The target is a putative endonuclease from Bacteroidota, possibly a single domain of it.

Target sequence: MYFVYIIFSTSHHRYYIGQTQDFDDRIIRHNSGYEKSTFPYRPWVLKCLITKTSRSEAMLLEKKLKNLNKQRLEMFIEKYGGRDEA

Starting binder sequence: QSREERKADIARTLRGMLALHRAEARRRSGDPDYEPSEEERARWFTSQFPRAARVPSSVILELIRRVLRGDSGEIGDAFEELARQAREAARRQ

This is the structural model for those sequences.
């Protein structure tokens, strides 16, 4: 099971998109300072979590989301932020 | 990483997230003294840790109580118990 996630920095108004097999652990790590790219922008909160059964589908979605501008990313979050499959 | 370090990381994260939730709730209500109910906190927690939807709300509420009043060890233990029950619930589907 693979999770594609969008997290948000409330203090810096930034999004971060990632993939993991264990989201509970990953969000703890982001907020504890173990992830260099997200460390300066803590705290982070979840905006969207999408489940995929294959790694390739998760990687494809992650790449797609990373190519969206902020407006389109927010539209995606509004549509899928209720944990529907994308 | 030691067990104690992980529990401290969990506690710091959960305390910070609940503090953030309270600050947002106060801003939305316009009342700087507003306190979200335990049920409001539990719903918000489940929005942040979706596997929590698989466990009884009493487990989530106990975790919330420990975050608000417990030490790092108690918070870490409660979070690990929630995670254990969430894994158990997933296997029964």
């Amino acid at each position: 099971m693979y999770f594609v996630y969008i997290i948000f920095s409330t203090s810096h108004h930034r999004y971060y998109i990632g993939q993991t097999q264990d989201f509970d652990d990953r969000i703890i790590r982001h907020n504890s300072g173990y992830e260099k790219s997200t460390f300066p922008y803590r705290p982070w909160v979840l905006k969207c979590l999408i489940t995929k059964t294959s790694r390739s589908e998760a990687m494809l979605l992650e790449k797609k989301l990373k190519n969206l501008n902020k407006q389109r990313l927010e539209m995606f979050i509004e549509k899928y932020g209720g944990r529907d499959e994308a | 990483q030691s067990r104690e370090e992980r529990k401290a990381d969990i506690a710091r994260t959960l305390r910070g997230m609940l503090a953030l939730h309270r600050a947002e709730a106060r801003r939305r209500s316009g009342d700087p003294d507003y306190e979200p109910s335990e049920e409001e906190r539990a719903r918000w927690f489940t929005s942040q840790f979706p596997r929590a939807a698989r466990v009884p709300s009493s487990v989530i509420l106990e975790l919330i109580r420990r975050v608000l009043r417990g030490d790092s060890g108690e918070i870490g233990d409660a979070f690990e118990e929630l995670a254990r029950q969430a894994r158990e619930a997933a296997r029964r589907q």

All structures and binding effects described here are computed, not measured.

Q: In the starting binder, R6 forms a salt bridge with target D25 and L20 rests against target T10, while S47 and F79 graze target L46 and D24, respectively. What does R6→Y/L20→R/S47→D/F79→Y do?

A: Predicted affinity falls sharply, and the complex cannot be modelled with confidence. Tyrosine cannot form the salt bridge, a plausible cost, but any of the four substitutions could be responsible.

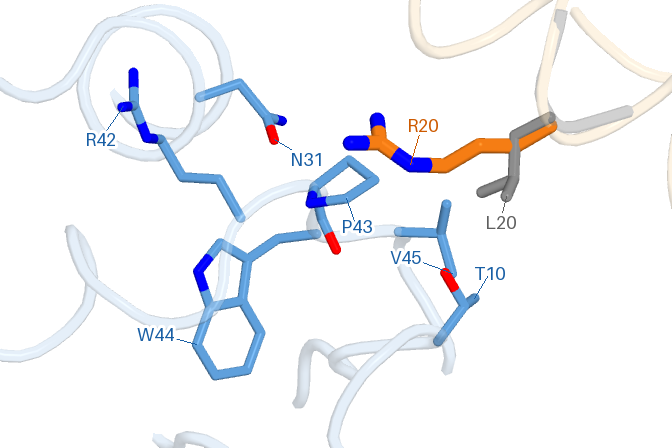
Binder L20→R near target T10, P43 and V45, overlaid on the earlier pose, with the old side chain gray, the new one orange and target residues blue. Only one of the repeated predictions is pictured each time, with dashes for its possible hydrogen bonds; the discussion ignores those that don't recur across predictions.

Q: Binder Q48 lies against target V45 and L46 and hydrogen-bonds to the L46 backbone, while binder F79 brushes target D24. How does Q48→E/F79→Q fare?

A: It is far inferior by the score to its parent, the best design so far, and has no reliable pose. Glutamate keeps glutamine's shape but cannot donate a hydrogen bond, and its charge may sit poorly beside nonpolar side chains.

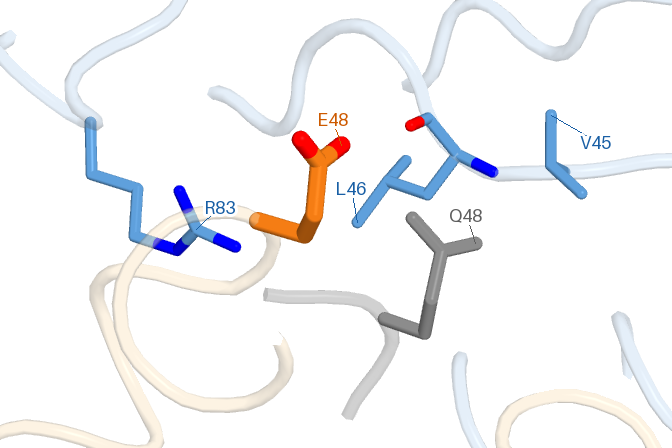
Binder Q48→E beside target V45 and L46, overlaid on the earlier pose.

Q: Binder L20 contacts target T10, binder T46 has no lasting partner, and binder R51 pairs with target D24. What comes of L20→T/T46→E/R51→Y?

A: Predicted affinity drops steeply, and the binder's placement becomes uncertain. Removing the positive charge opposite target D24 while adding an acid may weaken the electrostatic match.

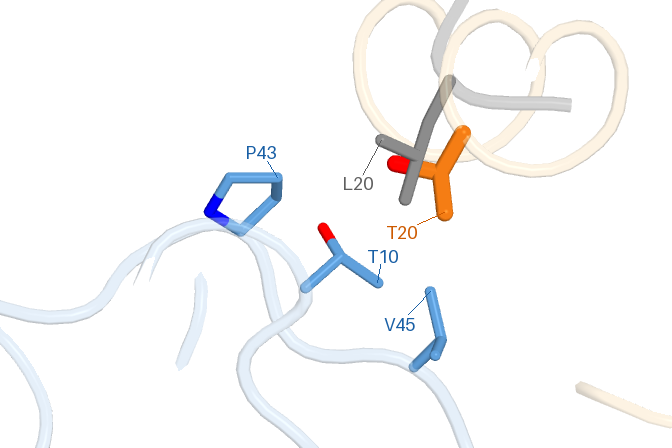
Binder L20→T with target T10, P43 and V45.

Q: What about R6→N/R12→Y, which replaces the binder arginine paired with target D25 and another that skims target S32?

A: The variant is much inferior by the score, with no dependable model of the complex. Asparagine is short and neutral, so the missing salt bridge is a suspect, although the binder also gives up the charge of R12.

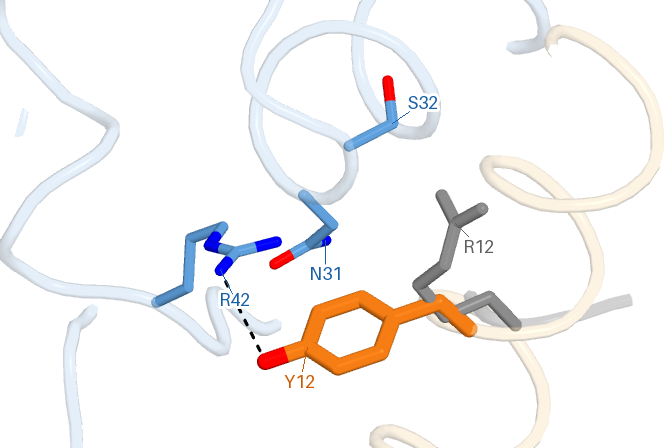
Binder R12→Y near target N31, S32 and R42.

Q: Binder M17 lightly touches target N31 and W44, binder L20 meets target T10, and binder S47 and Q48 border target L46, with Q48 bonded to its backbone. How does M17→S/L20→I/S47→V/Q48→R do?

A: Predicted affinity falls a long way, and no trustworthy pose emerges. Arginine can donate hydrogen bonds but may be too long to reproduce the fit of Q48. The other substitutions cannot be judged separately.

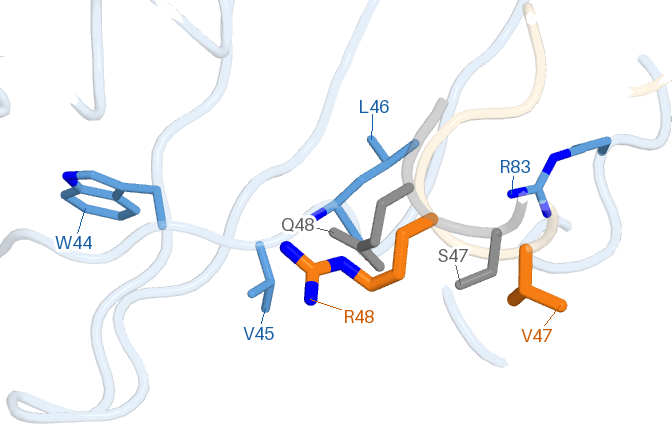
Binder Q48→R and S47→V near target V45 and L46, overlaid on the earlier pose.

Q: Binder S47 and Q48 meet target L46, and binder P50 sits against target L46 and L49. What happens with S47→D/Q48→E/P50→D?

A: By the score it is far inferior, and the binding mode is unresolved. Three acids facing a leucine-rich patch would probably be costly to strip of water.

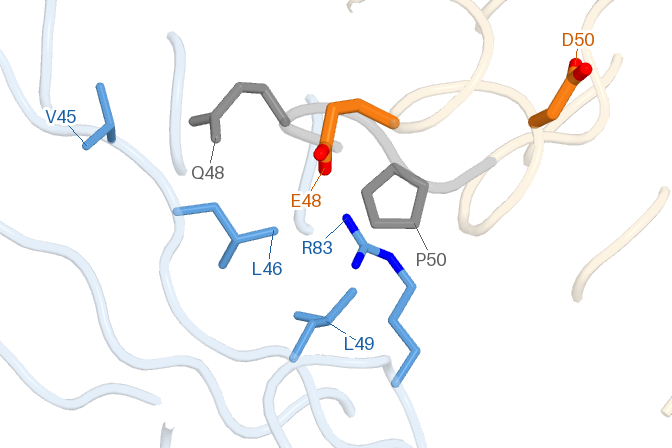
Binder Q48→E and P50→D near target V45, L46 and L49, overlaid on the earlier pose.

Q: Binder D9 contacts target S32 and hydrogen-bonds to target Y34, binder Q48 bonds to the target L46 backbone, and binder F49 covers target D24 and I27. Where does D9→F/Q48→N/F49→Q lead?

A: Predicted affinity falls heavily, with no convincing pose. Phenylalanine cannot keep the hydrogen bond of D9, asparagine shortens the reach of Q48, and glutamine lacks the nonpolar ring of F49. Any of these could matter.

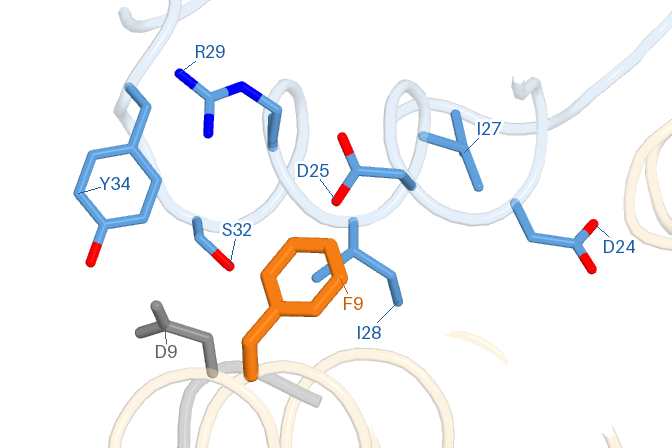
Binder D9→F near target I28, S32 and Y34, overlaid on the earlier pose.

Q: Binder I10 leans on target I28, and binder E24 just reaches target T10. What is the effect of shortening both with I10→V/E24→D?

A: The variant is inferior by the score. Binder V10 only grazes target I28, and binder D24 has no lasting contact. Binder R6 now lies against target I28, but this apparently does not make up for the reduced reach.

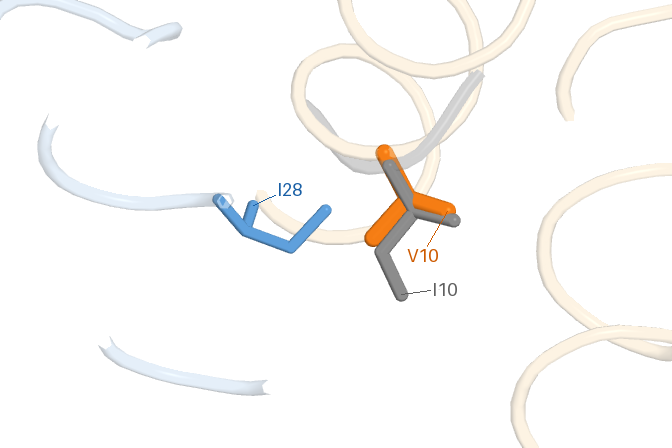
Binder I10→V opposite target I28.

Q: Binder L20 rests on target T10, while binder S37 and I64 have no regular contact with the target. What does L20→V/S37→T/I64→V bring?

A: Predicted affinity rises, and this variant becomes the parent. Binder V20 nestles against target T10, P43 and V45, while T37 and V64 still lack steady partners. Binder R6, W44 and R51 gain packing on target I28, V45 and D24, respectively. A compact, nonpolar valine may let the surfaces settle closer, though the other substitutions could contribute through the fold.

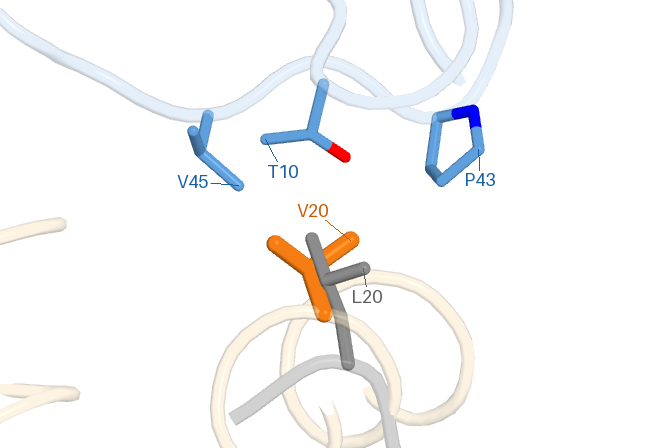
Binder L20→V with target T10, P43 and V45.

Q: In the new parent, binder R6 pairs with target D25 and shares target I28 with binder F79. How does R6→E/F79→Y compare?

A: It is far inferior by the score. Binder Y79 stays against target I28, but binder E6 has no stable contact. Putting a negative charge opposite target D25 is the likelier cause, although the new tyrosine hydroxyl may also cost something.

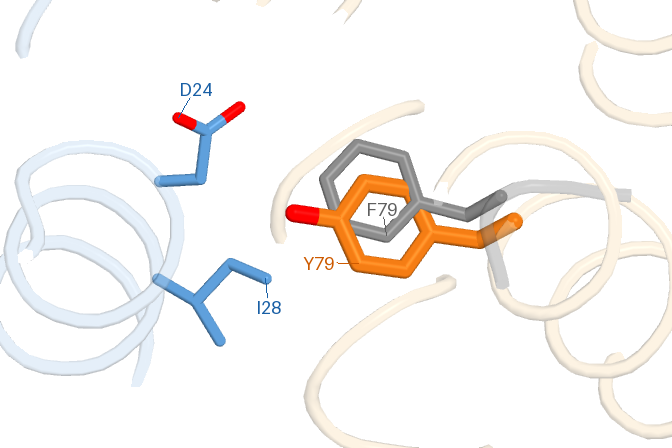
Binder F79→Y beside target D24 and I28.

Q: Binder T13 sits on target I28 and N31 and hydrogen-bonds to target S32, while binder P50 contacts target L49. What follows from T13→H/P50→F?

A: Predicted affinity falls substantially. Binder H13 contacts target I27, I28 and N31, hydrogen-bonding to N31. Binder F50 reaches target F3, L49 and R83, and the binder backbone gains hydrogen bonds to target D24 and R83. However, binder R6 and I10 both stop packing on target I28, suggesting that the bulky rings shift the binder's first helix.

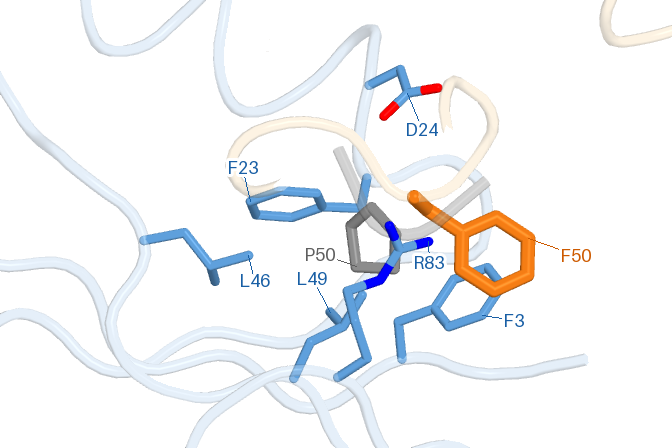
Binder P50→F among target F3, D24, L49 and R83.

Q: Binder M17 skims target N31, W44 and V45, and binder I60 has no consistent partner on the target. How does M17→S/I60→V turn out?

A: It is superior by the score, and both substitutions carry forward. Neither new residue holds a steady contact, and binder I10 loses its packing on target I28, so the contacts do not explain the gain. Binder S17 also appeared in an earlier variant that fared badly, a reminder that a group's outcome need not apply to each member.

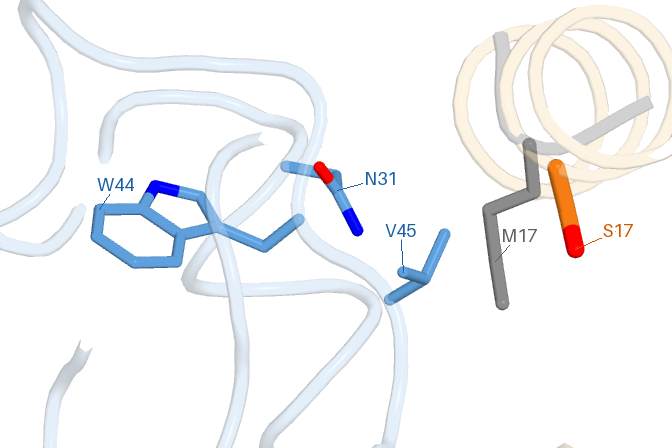
Binder M17→S near target N31, W44 and V45.

Q: Binder R6 engages target D25 and I28, binder I10 grazes target I28, binder R28 has no steady partner, and binder P50 meets target F23 and L49. What does R6→K/I10→L/R28→F/P50→G do?

A: Predicted affinity drops sharply, and the pose is no longer reliable. Lysine keeps the positive charge, so that alone does not preserve the complex. Glycine removes proline's ring and may loosen the start of the binder's third helix.

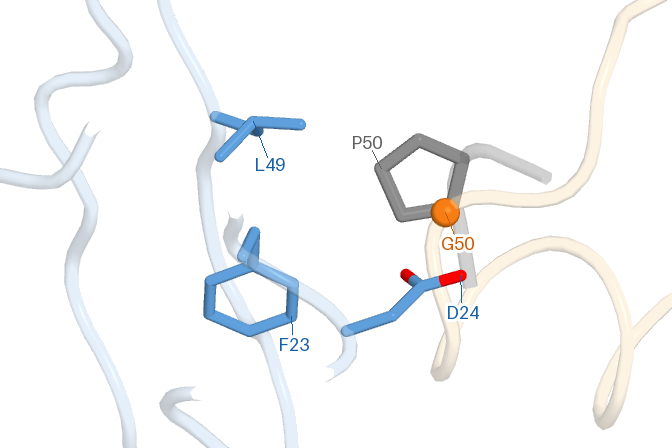
Binder P50→G near target F23, D24 and L49, overlaid on the earlier pose.

Q: Binder E5, G16, V59 and A83 all lack steady contact with the target. What happens with E5→Q/G16→Q/V59→K/A83→M?

A: Predicted affinity rises, making this the next parent. Binder M83 lies against target D24, binder Q5 brushes target Y34, binder Q16 brushes target N31 and P43, and K59 has no regular partner. Binder I10, Q48 and P50 gain packing on target I28, V45 and L46, respectively. In exchange, binder V20 leaves target T10, binder P50 leaves target F23, and binder R51 loses a salt bridge to target D22. Longer side chains may fill out the rim, and replacing glycine may steady the helix, but no substitution can claim the gain alone.

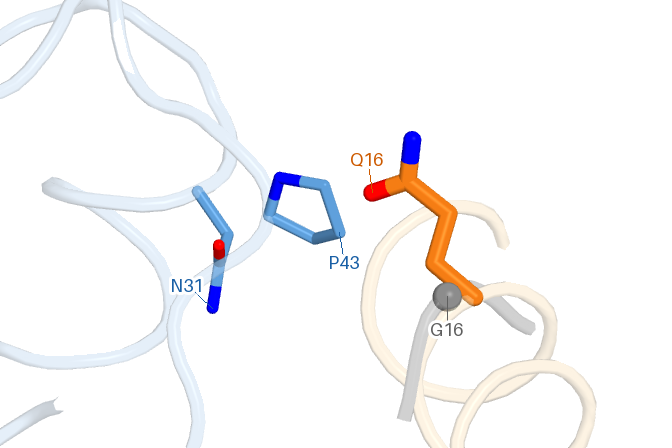
Binder G16→Q beside target N31 and P43.

Q: Binder R6 holds target D25, binder T13 contacts target I28 and N31, and binder W44 and Q48 meet target V45, with Q48 also bonded to the target L46 backbone. How does R6→V/T13→L/W44→V/Q48→Y fare?

A: The score ranks it far inferior, and no confident placement is found. It gives up a charge, the tryptophan ring and a hydrogen-bonding amide together, probably weakening both sides of the interface.

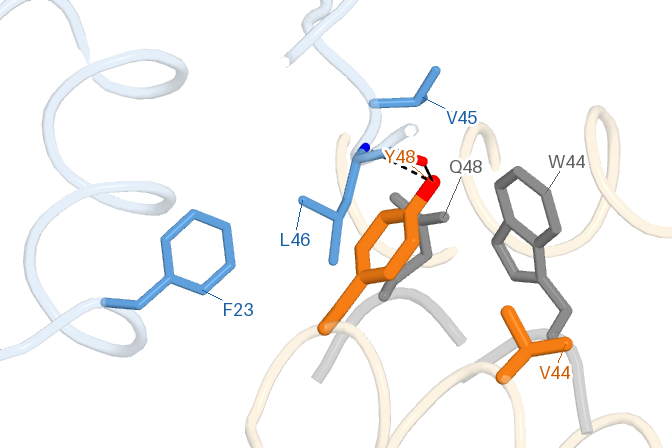
Binder Q48→Y and W44→V near target F23, V45 and L46.

Q: Binder Q1 rests on target Y34, binder R6 and I10 meet target I28, and binder R6 and Q48 bond to target D25 and L46, respectively. What comes of Q1→E/R6→F/I10→V/Q48→H?

A: Predicted affinity falls steeply, leaving the pose uncertain. Phenylalanine cannot pair with an acid, and histidine's ring may not reach the target backbone as a flexible glutamine does.

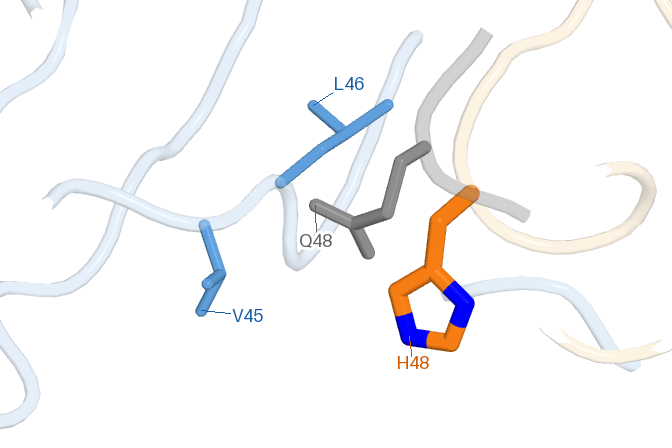
Binder Q48→H beside target V45 and L46, overlaid on the earlier pose.

Q: Binder D9 hydrogen-bonds to target Y34, binder Q16 grazes target N31 and P43, and binder F49 and M83 lie on target D24, with F49 also on target I27. What does D9→P/Q16→E/F49→Y/M83→F give?

A: The variant is much inferior by the score. Binder E16 gains a salt bridge with target R42, binder Y49 extends to target I28, and binder F83 stays on target D24. Binder P9 touches target Y34 without the hydrogen bond, and binder I10 loses its packing on target I28. Proline may distort the first helix enough to outweigh the new contacts.

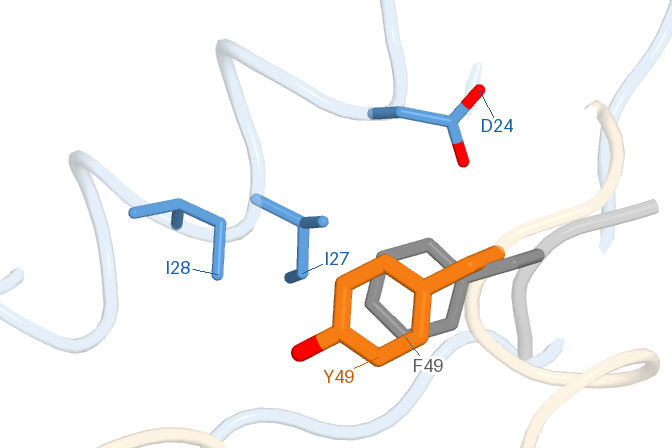
Binder F49→Y with target D24, I27 and I28.

Q: Binder R6, I10 and T13 all lie against target I28, with R6 also paired to target D25 and T13 touching target N31. What is the result of R6→Y/I10→V/T13→R?

A: Predicted affinity falls by a wide margin. Binder V10 and R13 keep the packing, and R13 adds a hydrogen bond to the target W44 backbone. Binder Y6 only skims target D25 and I28, so the lost salt bridge is again a likely cost.

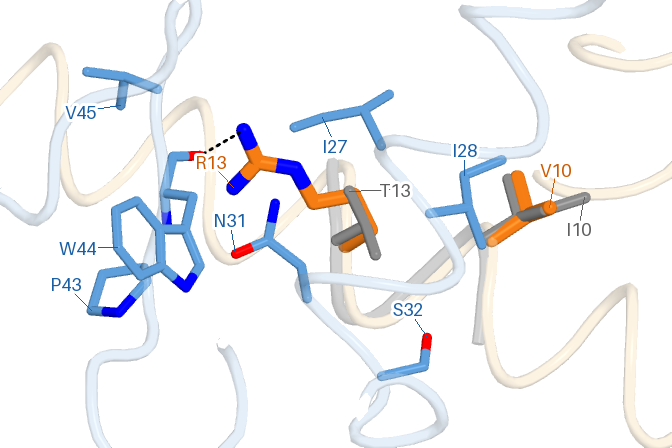
Binder T13→R and I10→V near target I28, N31 and W44.

The best design overall combines L20→V/S37→T/I64→V, M17→S/I60→V and E5→Q/G16→Q/V59→K/A83→M. It is far superior to the start by the score, and its interface is predicted with confidence.

Final binder sequence: QSREQRKADIARTLRQSLAVHRAEARRRSGDPDYEPTEEERARWFTSQFPRAARVPSSKVLELVRRVLRGDSGEIGDAFEELMRQAREAARRQ

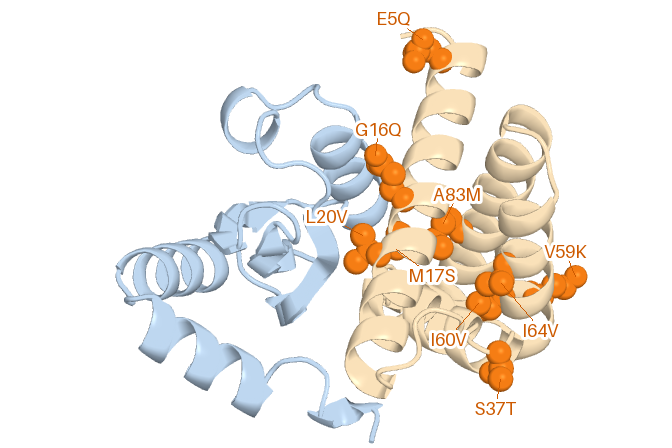
The final complex, with the target pale blue, the binder pale orange and side chains that differ from the start as orange spheres.

The predictions favor a binder that engages two neighboring surfaces of this target. On the helix carrying target D24 to S32, they favor arginines at binder positions 6 and 51, paired with target D25 and D24. Binder I10, T13, F49 and F79 supply mostly nonpolar packing around target I27 and I28, with binder M83 against target D24. At the edge, binder D9 accepts a hydrogen bond from target Y34, and binder Q1 rests against it.

On the strand carrying target V45, L46 and L49, the predictions favor a compact valine at binder position 20, tryptophan at 44, proline at 50, and a glutamine at 48 that bonds to the target backbone.

They disfavor acids facing target D25 or the nonpolar strand, bulky residues at binder position 13, and proline within the first helix. Every variant that replaces binder R6, Q48 or P50 is far inferior by the score, although each carries other substitutions too, so these lessons remain inferences. The predicted gains come from variants that keep those residues and adjust the rim and positions away from the target.